# Reshaping a nanobody against a tetratricopeptide repeat protein

The target, a tetratricopeptide repeat protein from a Marinimicrobia bacterium: MRTIKTLLLTSVTILLLVGCQDKPDRHFELGNWYYEKGLYDDAILEYRDVVRMMSSNLASMPREQLNTVAKAHYNLAVSYVQKGWMDEARREADTAFSLWPSDDNRELVLKLKDPQQ

The starting binder, a nanobody (VHH): QVQLQESGGGLVQAGGSLRLSCAASGSTFSIQIMGWYRQAPGKQRELVAAIYSDGTTNYANSVKGRFTISRDNAANTVYLQMNSLKPEDTAVYYCNVVKREDSGYIKLYWGQGTQVTVSS

Predicted starting complex, target first:
């Protein structure tokens, strides 16, 4: 028979092992996988986790990780377009370009601009 | 690179029907999502309908029951059958394709747009 103490210790150990593997690149790849399956709500959650995990450390972030955060904002923007959330999509595209001023990110900002601008 | 060509727009009386078509060409392997958006003057571009490679569909509430999206995967073509048209449906309709690039970006491609005008 399990005891409450045994269950709690097992749960803490599992959480610690999962936390050691819980990196932004993993969430980004899983988000892309969900997106390719048409599971946009799940994709959005994963991309938001990338952003959430890294938001407090942007100034000190290695360039490779900063590129990943910007790609997460990019793919969030695209996911919001599929949901019809155009204002949110434009904000995420602006953020992606601000973090990583690449041709791809600039192109997305321009594609999502209100034609009246 | 994906190139999109819309057709089928025009002027129609309220209550009438139109069928839009959009053919994708170029690097069309593994297109995941095809769809239709519309933009009326002074308004934001809005989703009308999307269809996934597995045939799952998503419709804006304003068009449910009146519009039907379909795709021909062999021809890389998406269709929008628009029935019971209303003056509020007047807009430029844009074909949209979504394809994942090897770089990890989920790329959007837009057609040039086709005008739909519904007279009262």
């Amino acid at each position: 028979m399990r005891t409450i103490k045994t269950l709690l210790l097992t749960s803490v150990t599992i959480l610690l092992l999962v936390g050691c593997q819980d990196k932004p690149d993993r969430h980004f790849e899983l988000g892309n996988w969900y997106y390719e399956k048409g599971l946009y709500d799940d994709a959005i959650l994963e991309y938001r986790d990338v952003v959430r995990m890294m938001s407090s450390n942007l100034a000190s972030m290695p360039r490779e990780q900063l590129n990943t955060v910007a790609k997460a904002h990019y793919n969030l923007a695209v996911s919001y377009v599929q949901k019809g959330w155009m204002d949110e999509a434009r904000r995420e595209a602006d953020t992606a370009f601000s973090l990583w001023p690449s041709d791809d990110n600039r192109e997305l900002v321009l594609k999502l601009k209100d034609p009246q601008q | 690179q994906v190139q999109l060509q819309e057709s089928g727009g025009g002027l129609v009386q309220a209550g009438g029907s139109l069928r839009l078509s959009c053919a994708a060409s170029g690097s069309t392997f593994s297109i995941q999502i095809m769809g239709w958006y519309r933009q009326a003057p002074g308004k934001q571009r809005e989703l009308v309908a999307a269809i996934y490679s597995d045939g799952t569909t998503n419709y804006a509430n304003s068009v449910k029951g009146r519009f039907t999206i379909s795709r021909d995967n062999a021809a890389n073509t998406v269709y929008l059958q628009m029935n019971s048209l209303k003056p509020e449906d007047t807009a430029v309709y844009y074909c949209n394709v979504v394809k994942r690039e090897d770089s990890g970006y989920i790329k959007l491609y837009w057609g040039q747009g086709t005008q739909v005008t519904v007279s009262s």

The site is mostly helical. It offers aromatic and greasy side chains (Y35, Y40, Y74, V78, V81), amides (N32, N75, Q82) and charges (E36, K71, D104, K111). The binder meets it mainly through CDR3, helped by CDR1, CDR2 and the framework. Numbering is sequential along each chain and follows no antibody scheme.

All structures and outcomes here are computer predictions, not measurements. Each candidate is built on and compared with the baseline, the best design so far, beginning with the starting nanobody.

## G104L + I106L

Problem: What happens when two nearby CDR3 positions both become leucine?

Solution: The candidate ranks far lower. In the baseline, both backbones hydrogen-bond to target N75, and binder I106 rests against target Y35, N75 and V78. The candidate has no reliable pose from which to read new contacts. Lost glycine flexibility or altered branching could be responsible.

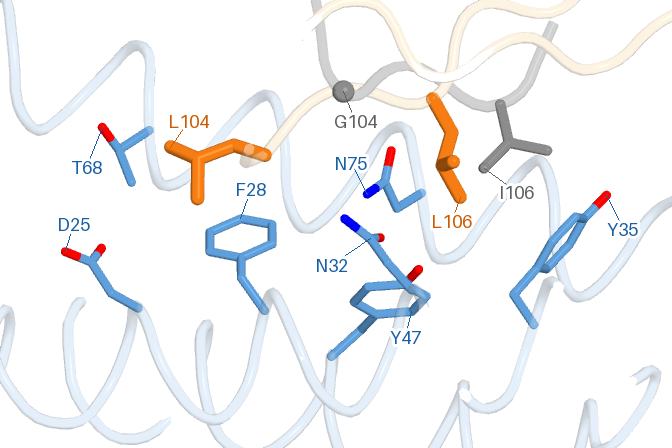
G104L + I106L near target F28, N32, Y35 and N75, with old side chains gray, new ones orange and target residues blue. Dashes in these pictures mark polar contacts in a single prediction; the text goes by what most predictions agree on, which may be fewer bonds.

## I106E + K107T

Problem: How does CDR3 fare when it gains an acid and gives up a lysine?

Solution: The pair is predicted to be very damaging, and its placement is uncertain. Binder K107 can no longer form its salt bridges with target D104 and E107, while glutamate at 106 would bring charge beside target Y35 and V78. Either cost may explain the result.

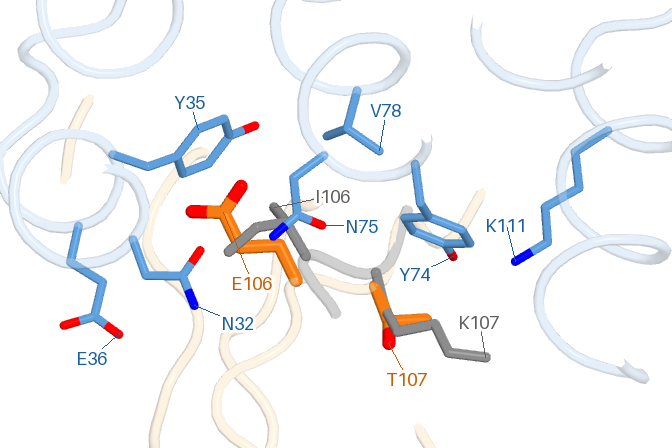
I106E + K107T laid onto the baseline's pose, near target Y35, Y74, N75 and V78.

## I33L

Problem: Does exchanging isoleucine for its isomer in CDR1 matter?

Solution: It is predicted to diminish binding sharply. Binder I33 lies against target Y35, Y40 and Q82, whereas the candidate finds no dependable fit. Leucine has the same volume but branches farther from the backbone, so shape probably matters here beyond greasiness alone.

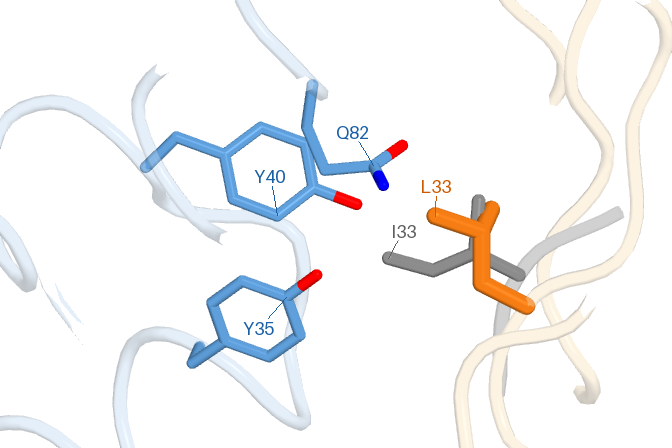
I33L beside target Y35, Y40 and Q82.

## Y52T + Y105F

Problem: What follows from replacing one tyrosine in CDR2 and another in CDR3?

Solution: This candidate is predicted to bind much more weakly. Binder Y52 touches target Y40, and binder Y105 sits against target K71, Y74 and D104. The new contacts are unresolved. One replacement removes a ring and the other a hydroxyl, and their effects cannot be separated.

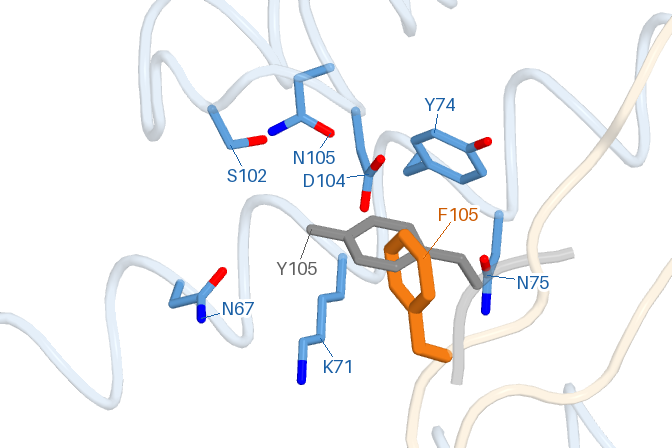
Y105F among target K71, Y74, D104 and N105.

## I106V

Problem: What does trimming one carbon from this CDR3 side chain do?

Solution: The trim is predicted to be very harmful, leaving no trustworthy pose. Valine keeps isoleucine's branching but shortens its reach toward target Y35, N75 and V78. It plausibly leaves that patch underfilled.

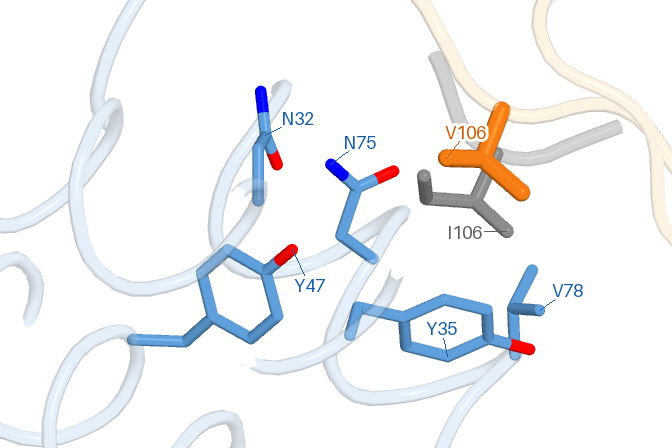
I106V overlaid on the baseline's pose, with target Y35, N75 and V78.

## S103L + L108F

Problem: How do two bulkier hydrophobic residues in CDR3 compare with the originals?

Solution: They rank far lower together. The backbones of binder S103 and L108 hydrogen-bond to target K71 and K111 respectively, and the leucine covers target V78 and V81. Extra bulk might disturb either spot, but without a settled structure or separate variants, neither replacement can be blamed.

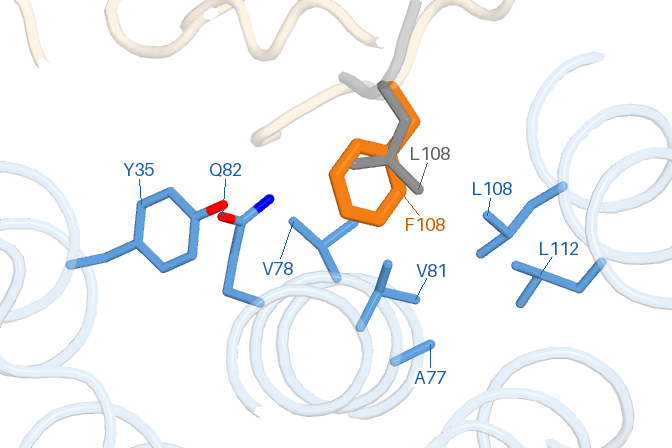
Binder L108F near target V78, V81, L108 and L112.

## V98L

Problem: What is the effect of one more carbon near the start of CDR3?

Solution: Predicted binding is much weaker, and the candidate cannot be placed with confidence. Binder V98 nestles against target Y35 and Q82. That space may suit a compact side chain and be too tight for leucine.

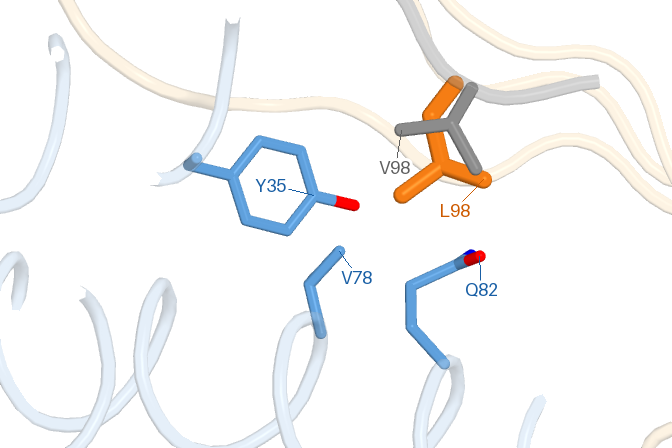
V98L beside target Y35, V78 and Q82.

## G104P + Y105L

Problem: How does proline followed by leucine perform in the middle of CDR3?

Solution: The candidate ranks lower, with no clear bound arrangement. Binder G104 originally makes a backbone hydrogen bond to target N75, and proline restricts the backbone and lacks an amide hydrogen. Leucine removes the ring that meets target K71, Y74 and D104. Both could contribute.

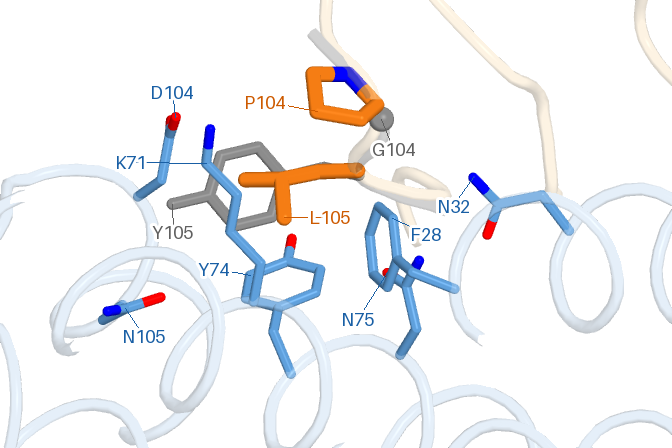
G104P + Y105L near target F28, K71, Y74 and N75.

## Y105V

Problem: What if this CDR3 tyrosine alone becomes a small branched residue?

Solution: The replacement is predicted to be highly damaging. Its contacts cannot be established, but valine probably cannot span target K71, Y74 and D104. Tyrosine's flat ring and polar tip seem better matched to that mixed aromatic and charged surface.

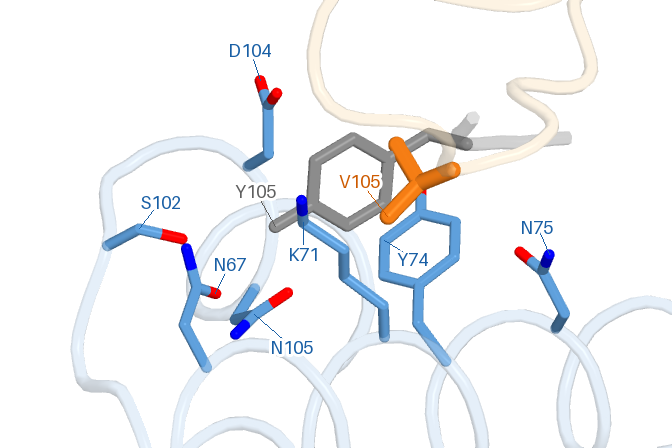
Y105V facing target K71, Y74 and D104.

## L108T

Problem: How does a smaller, more polar residue fare late in CDR3?

Solution: It is predicted to diminish binding greatly, and no convincing pose emerges. Binder L108 shields target V78 and V81. Threonine would cover less of these valines and bring a hydroxyl to a greasy surface, which likely explains the loss.

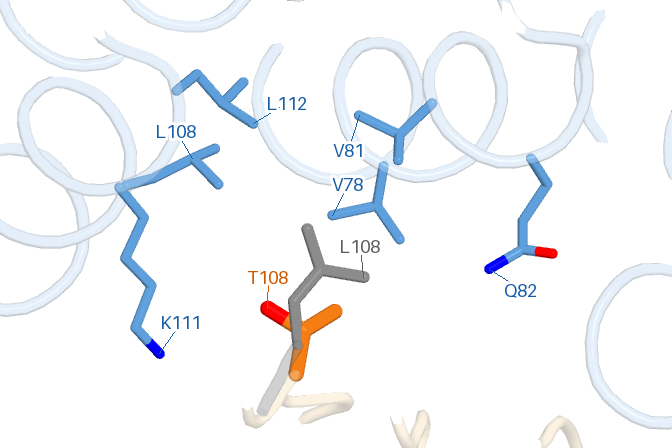
Binder L108T set onto the baseline's pose, near target V78, V81 and K111.

## Y52F + G104L

Problem: What comes of removing a CDR2 hydroxyl while giving the CDR3 glycine a side chain?

Solution: The combination is predicted to be harmful, and its geometry is uncertain. Phenylalanine keeps the ring that meets target Y40, while leucine might strain the backbone that bonds to target N75. Neither is tested alone, so the cause stays open.

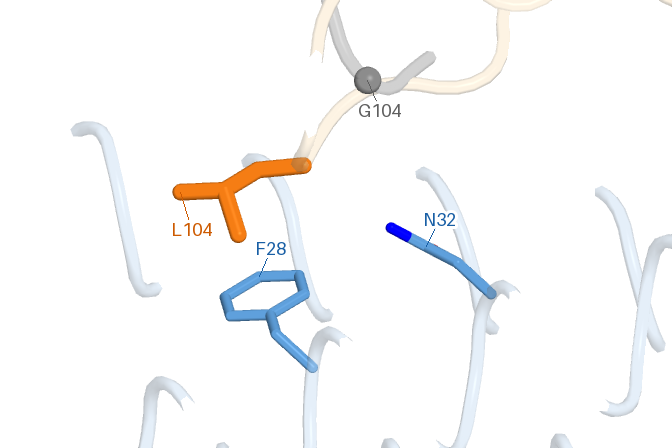
G104L beside target F28 and N32.

## V98M

Problem: Does a flexible, unbranched side chain suit CDR3 position 98?

Solution: Methionine ranks far lower. Valine's contacts with target Y35 and Q82 give way to an undefined fit. Since leucine also fares badly, limited room is a reasonable inference. The starting nanobody remains the baseline.

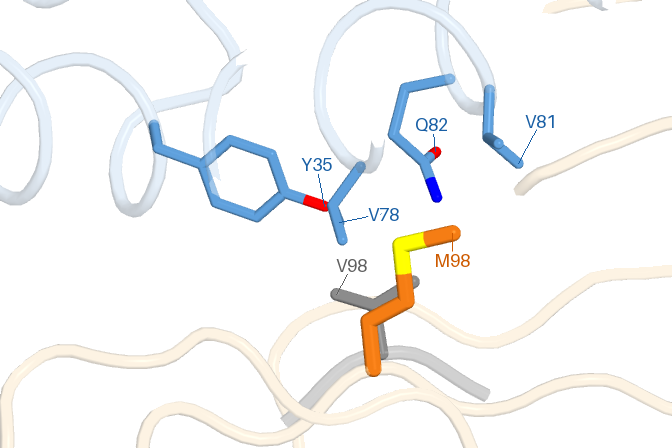
V98M near target Y35, V78, V81 and Q82.

## I106M

Problem: Does the same side chain suit CDR3 position 106?

Solution: Here it is predicted to boost binding. Binder M106 keeps the contacts with target Y35 and N75, including the backbone hydrogen bond to N75. It gives up target V78 and reaches target N32 and E36. A longer, pliable chain seems to follow this helical surface better, consistent with the poor showing of the shorter valine. I106M is carried forward into the baseline.

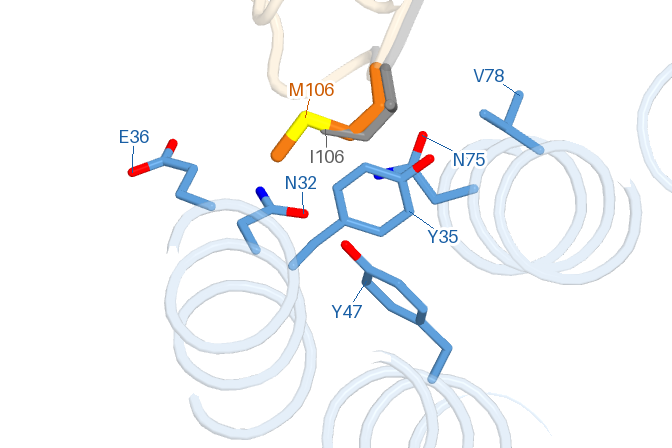
I106M among target N32, Y35, E36, N75 and V78.

## Y105D

Problem: With M106 in place, what does an acid at the neighboring position do?

Solution: It is predicted to weaken binding severely, and no secure pose results. Aspartate might in principle pair with target K71. However, it sacrifices the ring lying against target Y74 and would approach the like charge of target D104, costs that probably dominate.

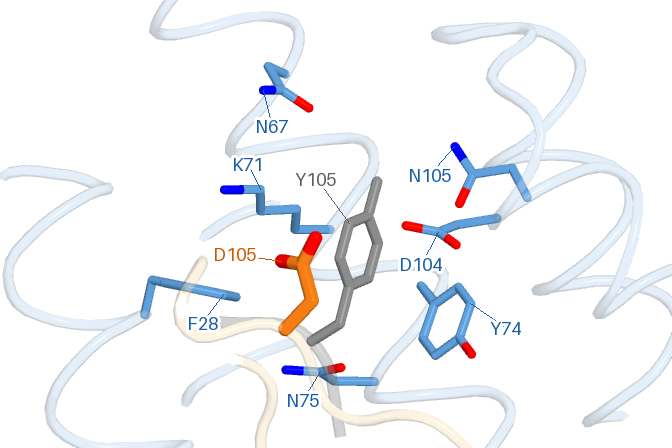
Y105D superimposed on the baseline's pose, near target K71, Y74 and D104.

## Y105W

Problem: How does a larger aromatic residue do at the same position?

Solution: Tryptophan ranks far below the baseline, with its contacts undetermined. Its double ring may not fit where tyrosine meets target K71, Y74 and D104, and it lacks the hydroxyl. Alongside valine and aspartate, it suggests a specific preference for tyrosine.

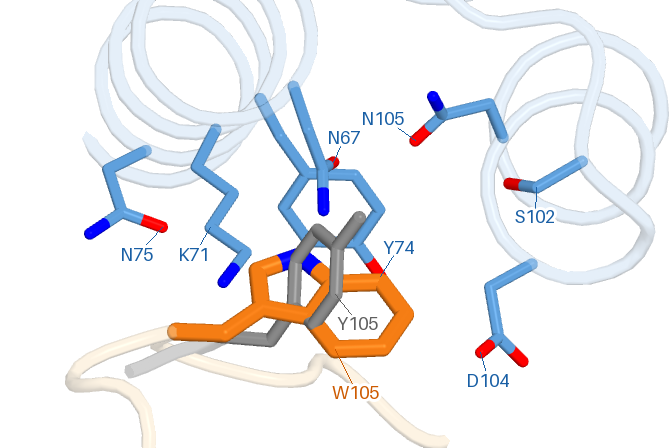
Y105W among target N67, K71, Y74 and D104.

## L108Y + Y109R

Problem: What happens when CDR3 ends in tyrosine and arginine?

Solution: The candidate is predicted to bind much more tightly. In the baseline, binder L108 touches target V78, V81 and L108. Binder Y108 keeps both valines, leaves the target leucine and reaches target K111 and Q117, with a backbone hydrogen bond to K111. Its ring plausibly covers the greasy patch while its hydroxyl suits the polar rim.

Binder Y109 only grazes target K111, and R109 puts a like charge near that lysine, so its contacts do not explain a gain.

The whole binder also shifts. Its I33 trades target Y35 and Y40 for E36, its Y52 gains target K37, and its K107 gains target Y74. Framework Y37 loses a hydrogen bond to the backbone of target V81. The credit belongs to the pair, since neither replacement is isolated, and both join the baseline.

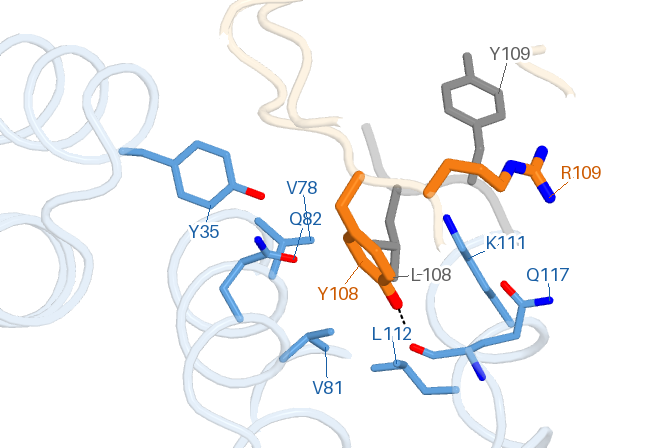
L108Y + Y109R near target V78, V81, K111 and Q117.

## G104L + Y108R

Problem: How does this baseline respond to leucine at 104 and arginine at 108 in CDR3?

Solution: The pair is predicted to be strongly damaging and is not kept. Arginine would replace the ring over target V78 and V81 and add positive charge near target K111. Leucine may disturb the backbone bond to target N75. With no reliable pose, both explanations are tentative.

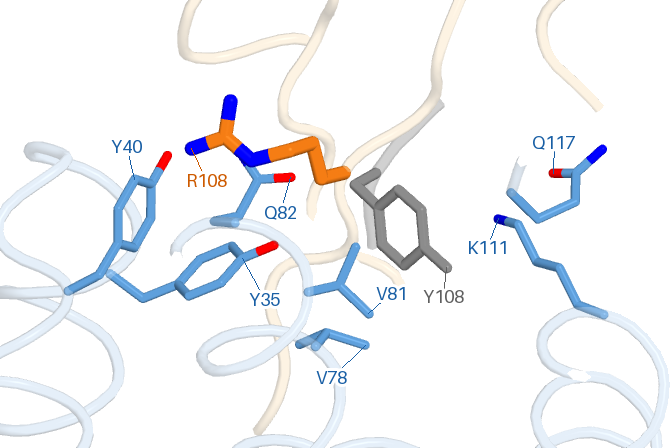
Y108R laid onto the baseline's pose, with target V78, V81, K111 and Q117.

## What this target wants

The best design carries I106M + L108Y + Y109R, ranks far higher than the start and has a confidently predicted interface.

Its sequence: QVQLQESGGGLVQAGGSLRLSCAASGSTFSIQIMGWYRQAPGKQRELVAAIYSDGTTNYANSVKGRFTISRDNAANTVYLQMNSLKPEDTAVYYCNVVKREDSGYMKYRWGQGTQVTVSS

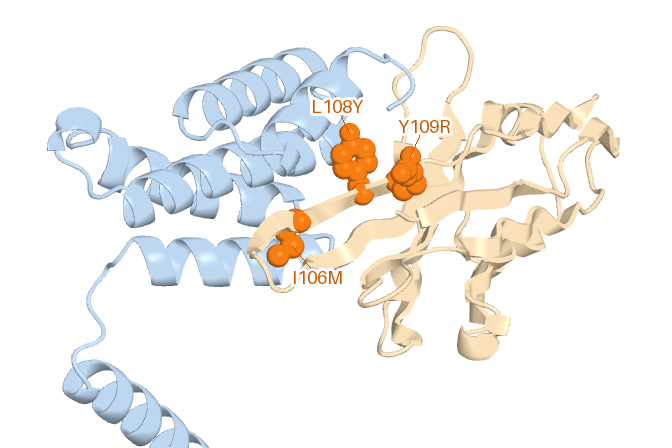
The whole final complex, with the target pale blue, the binder pale orange and the side chains that differ from the start as orange spheres.

The predictions favor an interface carried by CDR3, whose backbone hydrogen-bonds to target K71 from position 103, to N75 from 104 and 106, and to K111 from 108. They favor tyrosine at binder 105, against target K71, Y74 and D104, and a long, flexible methionine at 106, against target N32, Y35 and N75. At binder 108 they favor tyrosine over target V78 and V81, at least when arginine follows it.

Around this core, the models prefer the binder's compact V98 and branched I33. The best design also retains salt bridges from binder R100 and K107 to target E36 and D104 respectively, and hydrogen bonds from binder Y52, N96 and W110 to target K37, Q82 and Q117.

The predictions argue against lengthening binder 98, shortening 106, placing a small polar residue at 108, moving the branch at 33 or exchanging Y105. Glycine at 104 looks safest too, although it is only ever replaced alongside another residue. Even chemically conservative replacements can be costly in these models, so the shape of a side chain deserves as much attention as its class.